Scientist: This site on the eukaryotic 60S ribosomal protein L33 mixes hydrophobic side chains with arginines and lysines across its strands and loops. How does a 93-residue helical minibinder cover the greasy parts while accommodating the charges?

The target is: MPSEAGHRLYVKGRHLSYQRSRHTTRPATSLIKIEGVDNTEGANFYLGKKVAFVYRGQKEIRGTKIRVIWGKVTRPHGNSGVVRAKFTSPLPTKSFGASVRVMLYPSSI

The starting binder is: SEEKYLRFLLYVLAEEIVDLMKKEKKEGTELSRKLIEFLASDGVKEGVAWMKKEAKKKGKKKSVRKLEKKIKTPKFDKLVKETVDEVLEEAAQ

This is the structural model for those sequences.
Amino acid sequence: MPSEAGHRLYVKGRHLSYQRSRHTTRPATSLIKIEGVDNTEGANFYLGKKVAFVYRGQKEIRGTKIRVIWGKVTRPHGNSGVVRAKFTSPLPTKSFGASVRVMLYPSSI
Amino acid sequence: SEEKYLRFLLYVLAEEIVDLMKKEKKEGTELSRKLIEFLASDGVKEGVAWMKKEAKKKGKKKSVRKLEKKIKTPKFDKLVKETVDEVLEEAAQ
Repeated sequence: MPSEAGHRLYVKGRHLSYQRSRHTTRPATSLIKIEGVDNTEGANFYLGKKVAFVYRGQKEIRGTKIRVIWGKVTRPHGNSGVVRAKFTSPLPTKSFGASVRVMLYPSSI
Repeated sequence: SEEKYLRFLLYVLAEEIVDLMKKEKKEGTELSRKLIEFLASDGVKEGVAWMKKEAKKKGKKKSVRKLEKKIKTPKFDKLVKETVDEVLEEAAQ
């Protein structure tokens, strides 16, 4: 998709860690720092947005080590603009600090 | 439209894949058009399968069925190639 009106239809985010409860770690839910978002009010804008994570794994699958994992922003986390995103599979631990793409494009679906 | 939405998903994935491959070029990894096409196509297909699961929870399966049908056509394969071409042209600037 070419850009529309000369602007990007997504923003970058960074995978911080897995969500933790008091007694457990929930690996399918990750904490994402969204670029340019510094408070909970800004984070609320992204609720429900799709997230794509592309990374290089160690094990080769289908002739490549590059993989894609889809997720969705579910709720704000804390007061600093971090969000929780639930992914179709747990993001790898070595991807802490890695980039993700948070999509802004509204879907007619 | 379904085609516009699929094009958008392909573009975002292809751009991220190319960015990752460029970052790894320092490690001797070469950019491969066919690999990028495969990864973007496979990533979108996985995303649609996930959306199907989500749509069952909300009873909105009509639009997802159209997406599922579209991704199995030669038209989708053409869309993948066109989108990857566009991403690679932008990356070459």

Colleague: We can compare each trial with the running best. All structures and binding effects here are model predictions, so experiments might show something different.

Scientist: Take I17→S + E24→W in binder helix 1. I17 touches target V54, and E24 forms a salt bridge with target R56. Would the variant bind weaker or stronger?

Colleague: Weaker, the prediction says, and no reliable pose emerges. Losing a hydrophobic contact or a charge pair could each be responsible. The starting design stays.

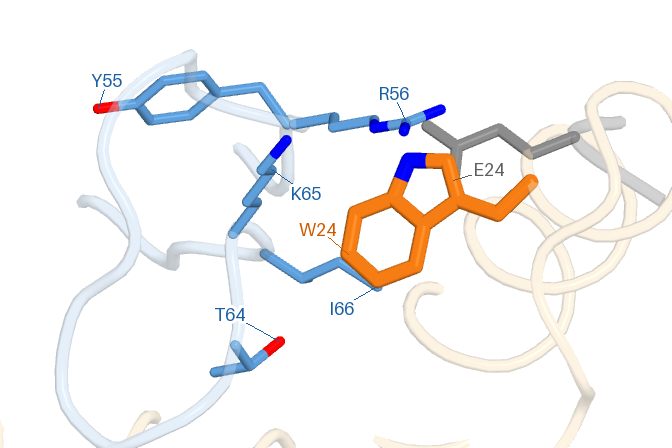
E24→W laid onto the earlier pose near target R56 and I66, with the old side chain gray, the new one orange and target residues blue. Here and below, any dashes link polar atoms that lie close in one sampled model; the text counts only contacts that most of the models share.

Scientist: Binder Y5 rests on target Y105 and I109, while E54 in helix 2 pairs with target K72. How would you characterise Y5→T + E54→Y?

Colleague: Unfavourable: predicted binding suffers. The variant cannot be placed with confidence, so the cost may lie in the missing ring, the missing salt bridge or both.

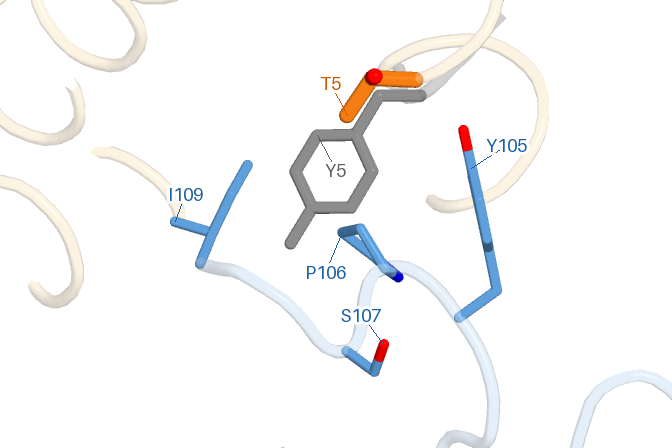
Y5→T beside target Y105, P106 and I109.

Scientist: Binder Y11 grazes target M1, and L13 lies against target V68 and W70. Would Y11→L + L13→F bind any differently?

Colleague: Yes, it is expected to bind more weakly. Phenylalanine may be too bulky there, but with two substitutions and an uncertain pose, that is a guess.

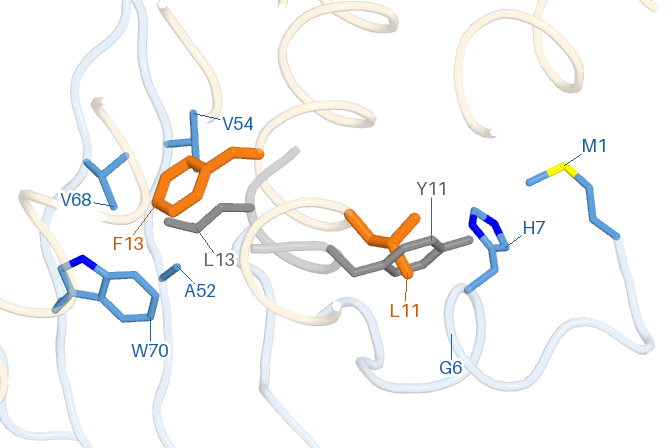
Y11→L + L13→F with target M1, V68 and W70.

Scientist: Binder L20 sits against target V54, Y55 and I66. How does L20→F alter the interaction?

Colleague: The predicted interaction is enhanced, making this the running best. The ring keeps those neighbours and reaches target R56, plausibly covering more of the strands, although binder E15 loses its hydrogen bond to target Y10.

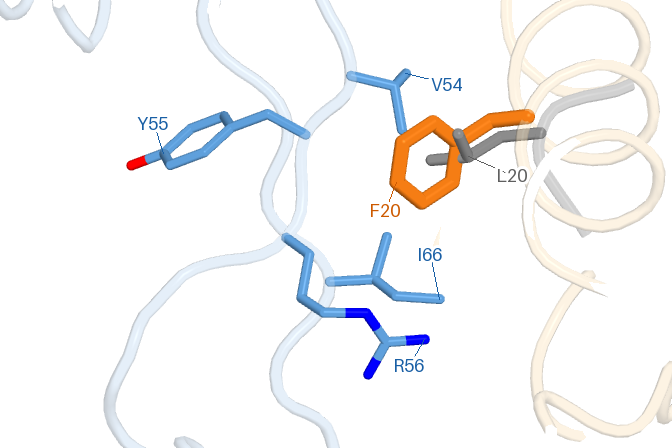
L20→F among target V54, Y55, R56 and I66.

Scientist: In helix 2, binder L39 touches target I66. Does L39→V bind more tightly?

Colleague: Yes, as modelled, and it is carried forward. Valine still touches target I66, and binder F38 gains contact with target T64. The shorter side chain may let the helix settle against that loop.

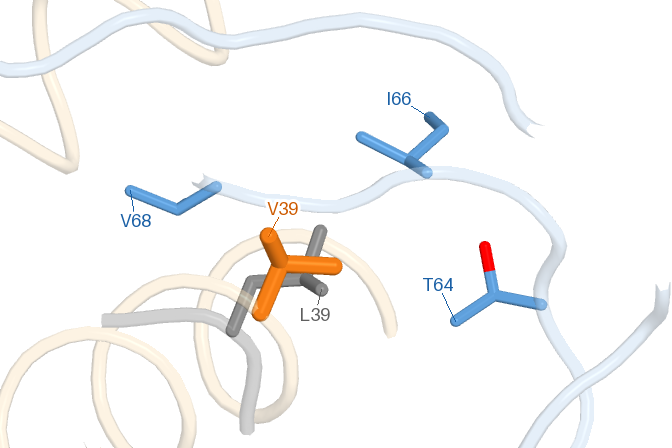
L39→V near target T64, I66 and V68.

Scientist: Consider E16→M + F20→V. Binder E16 touches target V54 and pairs with target R101, while F20 covers target V54 through R56 and I66. Is binding raised, lowered or preserved?

Colleague: Raised, by prediction, and both substitutions stay. M16 spreads across target A52, F53, V54 and R101, while V20 gives up target I66. A flexible hydrophobic chain may suit these strands better than a salt bridge, though neither substitution can take sole credit.

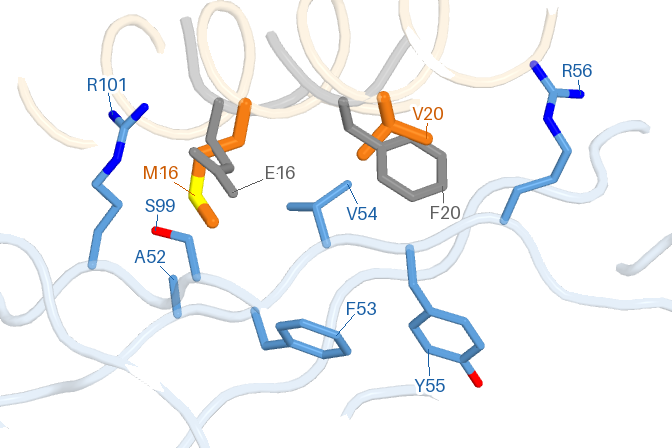
E16→M + F20→V with target A52, F53, V54, R56 and R101.

Scientist: Binder L9 leans on target W70 and M103, and M16 lies across that strand patch. Would L9→V + M16→Q bind weaker or stronger?

Colleague: Weaker is the expectation. V9 loses target M103, and Q16 loses target A52 and F53. A polar amide is probably a poorer match for the patch, but either loss could matter.

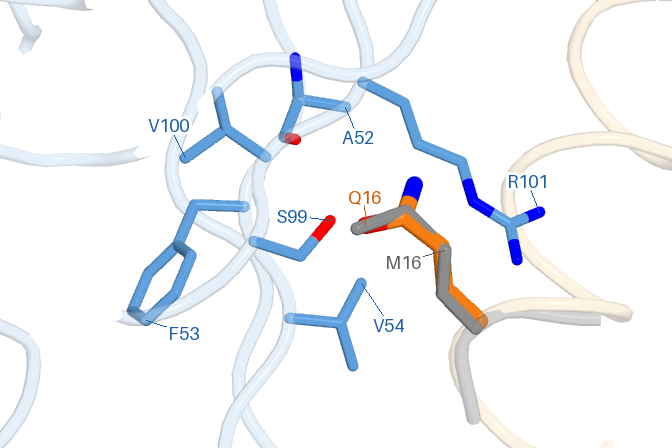
M16→Q facing target A52, F53, V54 and R101.

Scientist: What is the effect of M16→E + F38→E, which replaces the same methionine and a helix 2 ring resting on target R62?

Colleague: Unfavourable: computed binding suffers. E16 recovers the salt bridge to target R101 but loses target A52 and F53, and E38 hardly reaches target R62. Complementary charge seemingly fails to repay the lost packing.

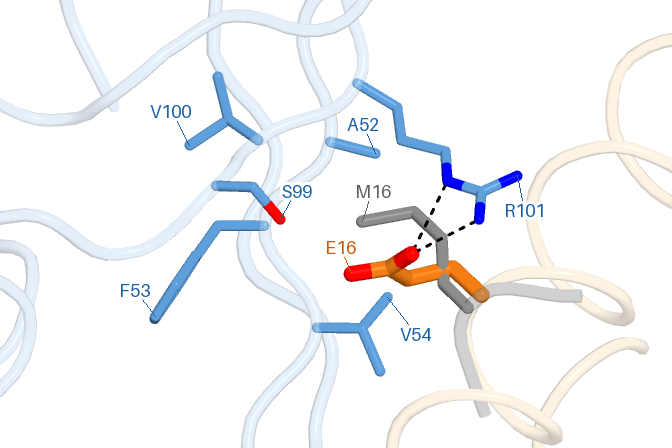
M16→E beside target A52, V54 and R101.

Scientist: Binder W50, in helix 2, contacts target K50, W70, G71, K72 and T88. Would W50→S change binding?

Colleague: Yes, it is predicted to weaken it. Serine makes a hydrogen bond to target K50 but gives up the rest. This substitution comes alone, which suggests that the broad surface of the indole matters.

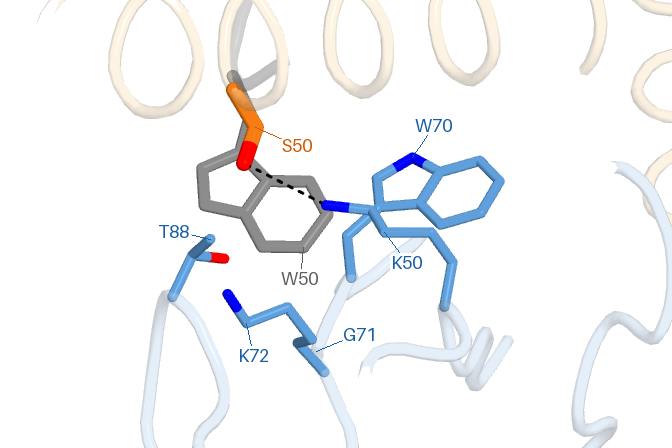
W50→S with target K50, W70, K72 and T88.

Scientist: Binder Y5 lies on target Y105 and I109, and L35 in helix 2 just brushes target T64. How does Y5→E + L35→E alter the interaction?

Colleague: The modelled interaction is enhanced, and this becomes the running best. E5 touches target Y105 and P106 and hydrogen-bonds to target S107, while E35 hydrogen-bonds to target T64. Polar partners may suit these loops, though the two contributions cannot be separated and nearby packing shifts too.

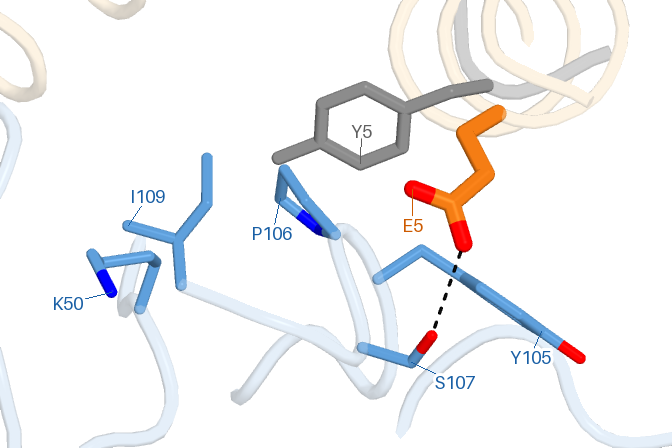
Y5→E near target Y105, P106, S107 and I109.

Scientist: Binder F8 touches target L9 and Y105, and E90 in helix 4 hydrogen-bonds to the backbone of target M1. Does F8→G + E90→D bind more tightly?

Colleague: No, predicted binding is essentially unchanged, so neither is kept. D90 retains the hydrogen bond, while G8 scarcely meets target L9. New contacts elsewhere, including binder M51 and K60 with target I109, may offset the missing ring.

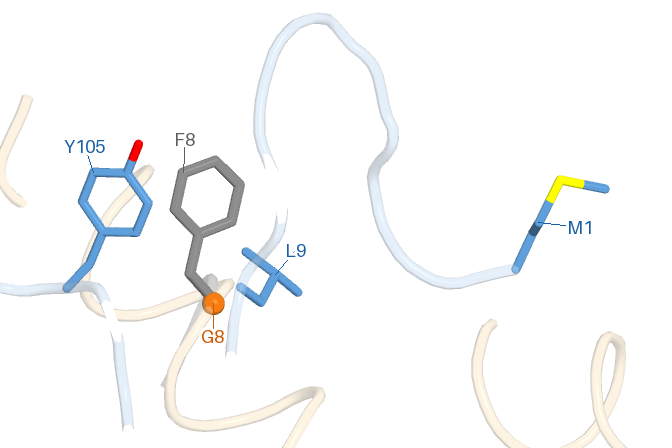
F8→G beside target M1, L9 and Y105.

Scientist: Consider D19→Y + G43→Y. Binder D19 pairs with target R101, and G43 makes a backbone hydrogen bond to target W70. Does this raise, lower or preserve binding?

Colleague: It lowers predicted binding sharply, leaving no trustworthy pose. Glycine may allow helix 2 a close approach that tyrosine blocks, but a salt bridge is removed as well.

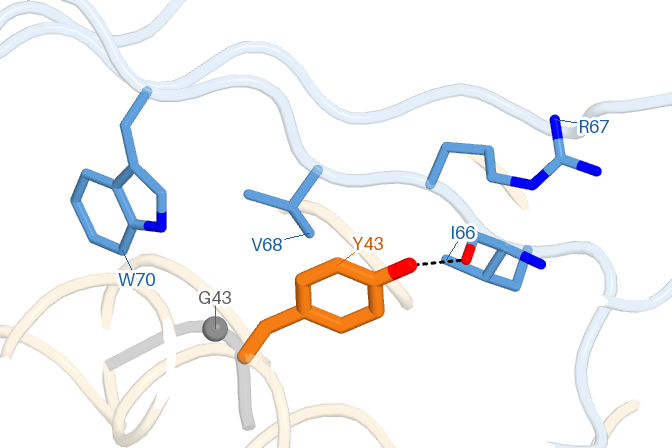
G43→Y near target V68 and W70.

Scientist: Binder I17 now touches target I66, and W50 still spans the patch around target W70. Would I17→L + W50→Q bind weaker or stronger?

Colleague: Far weaker, as computed. L17 shifts to target V54, and Q50 retains only target T88. That fits the serine result at position 50, although L17 may share the blame.

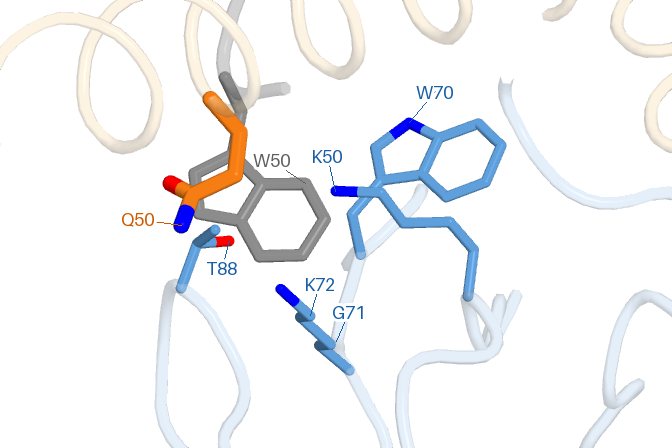
W50→Q with target K50, W70, K72 and T88.

Scientist: In the running best, binder L9 touches target P106. How would you characterise L9→V alone?

Colleague: Neutral: expected binding is about the same, and leucine stays. Valine finds target W70, M103 and Y105 instead, apparently an even trade. This hints that glutamine caused the loss in L9→V + M16→Q, though the surrounding design differs.

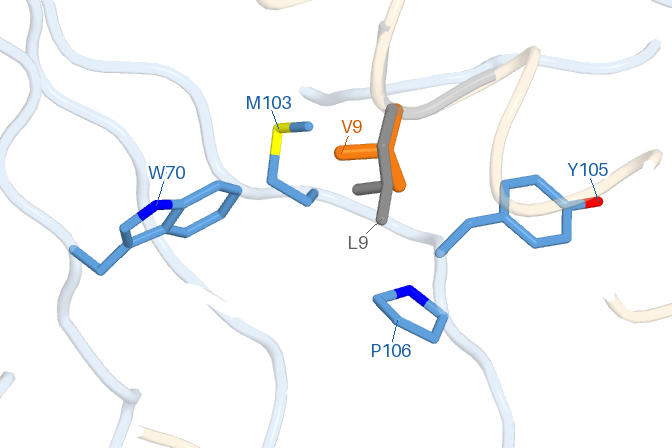
L9→V among target W70, M103, Y105 and P106.

Scientist: Binder E24 pairs with target R56, and E90 bonds to the backbone of target M1. Would E24→W + E90→L bind any differently?

Colleague: Yes, much more weakly in the prediction. W24 lies against target Y55, R56 and I66, but the salt bridge is gone, and L90 has no lasting contact. The added packing seems a poor exchange for those polar links. Both trials containing W24 fare worse, though neither isolates it.

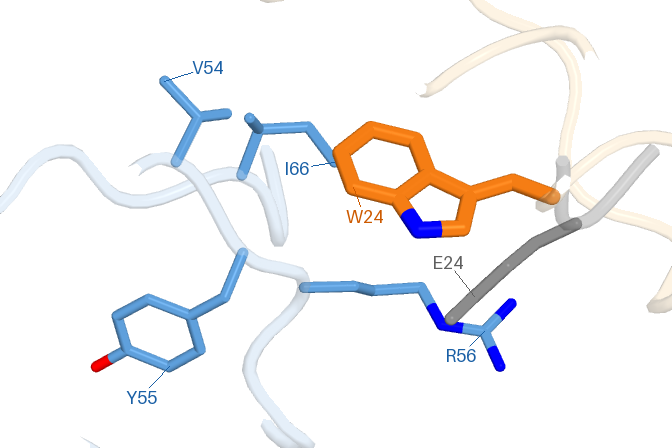
E24→W beside target Y55, R56 and I66.

Scientist: Binder Y11 now rests on target M1, P2 and L9. How does Y11→A alter the interaction?

Colleague: The computed interaction is diminished. Alanine makes no steady contact, and neighbouring V12 loses target L9. A methyl group is probably too short to reach this part of the target.

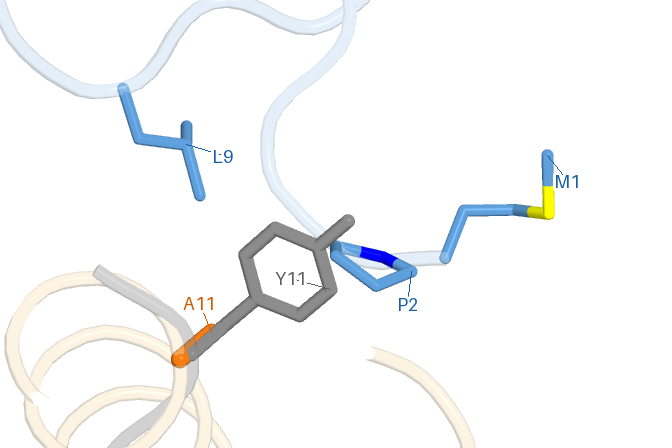
Y11→A with target M1, P2 and L9.

Scientist: Binder V39 sits against target T64 and I66, while V44 has no consistent target contact. Does V39→L + V44→A bind more tightly?

Colleague: No; predicted binding is far weaker, with no dependable pose. Restoring leucine undoes an earlier gain, and alanine might loosen the binder's own packing. The contacts do not explain the size of the drop.

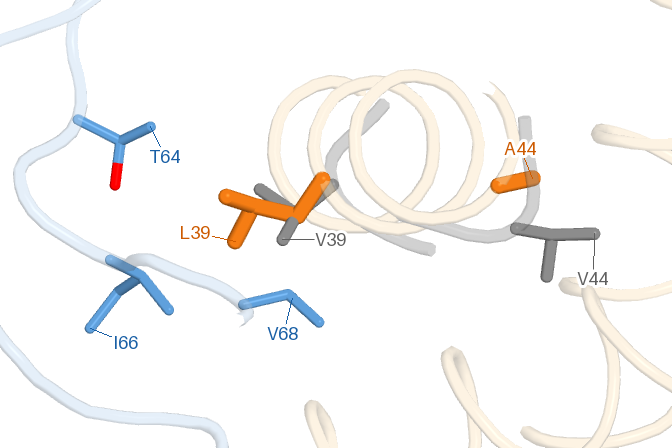
V39→L + V44→A with target T64, I66 and V68.

Scientist: Consider Y11→I + E46→Q. Binder Y11 covers target M1, P2 and L9, and E46 in helix 2 pairs with target R62. Is binding raised, lowered or preserved?

Colleague: Preserved, as modelled, so the running best stands. I11 keeps target L9, and Q46 only skims target V68 and W70. Set beside the alanine result, this suggests that reaching target L9 may be enough, and that this salt bridge is dispensable.

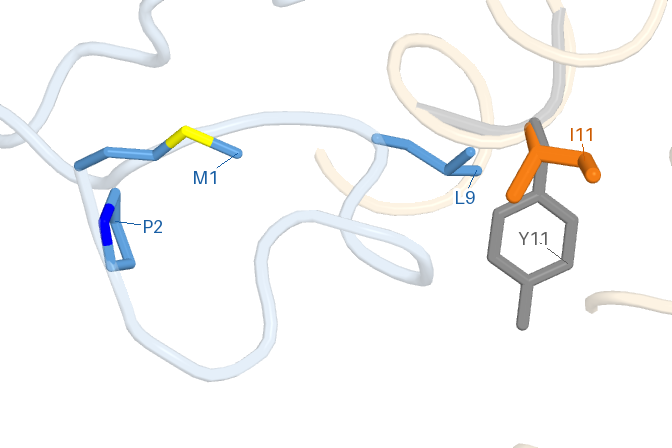
Y11→I near target M1, P2 and L9.

Scientist: Which design comes out best overall?

Colleague: The one carrying Y5→E + E16→M + L20→V + L35→E + L39→V relative to the start. It is predicted to bind far better, with a confidently modelled interface.

Its sequence is: SEEKELRFLLYVLAEMIVDVMKKEKKEGTELSRKEIEFVASDGVKEGVAWMKKEAKKKGKKKSVRKLEKKIKTPKFDKLVKETVDEVLEEAAQ

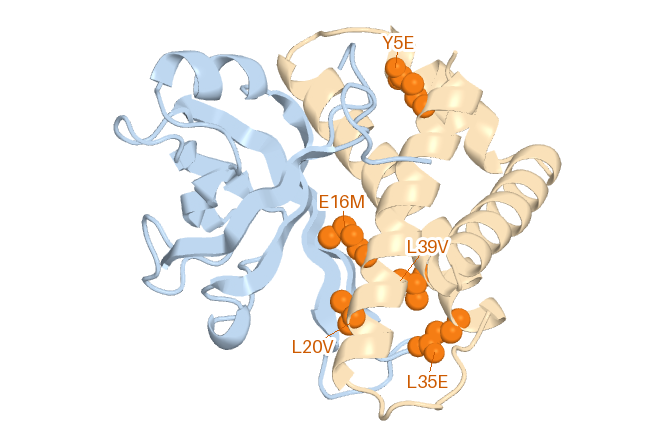
The whole final complex, with the target pale blue, the binder pale orange and side chains that differ from the start as orange spheres.

Scientist: So what does this target want from a binder?

Colleague: The predictions favour hydrophobic coverage of its strands by helices 1 and 2. Single substitutions give the clearest evidence: tryptophan at binder position 50 over the target W70 patch, valine rather than leucine at 39, and more than alanine at 11 to reach target L9. Paired substitutions point to methionine over glutamate or glutamine at 16. Position 20 takes a hydrophobic side chain, either phenylalanine or, alongside M16, valine.

Around that core, they favour polar partners: binder E5 and E35 hydrogen-bonding to target S107 and T64, and binder D19 and E24 pairing with target R101 and R56, though none is tested alone. Binder positions 8, 9 and 46 appear more tolerant. The predictions argue against shrinking W50, crowding G43 or trading those salt bridges for aromatic rings, and against giving up good packing merely to place an acid near an arginine.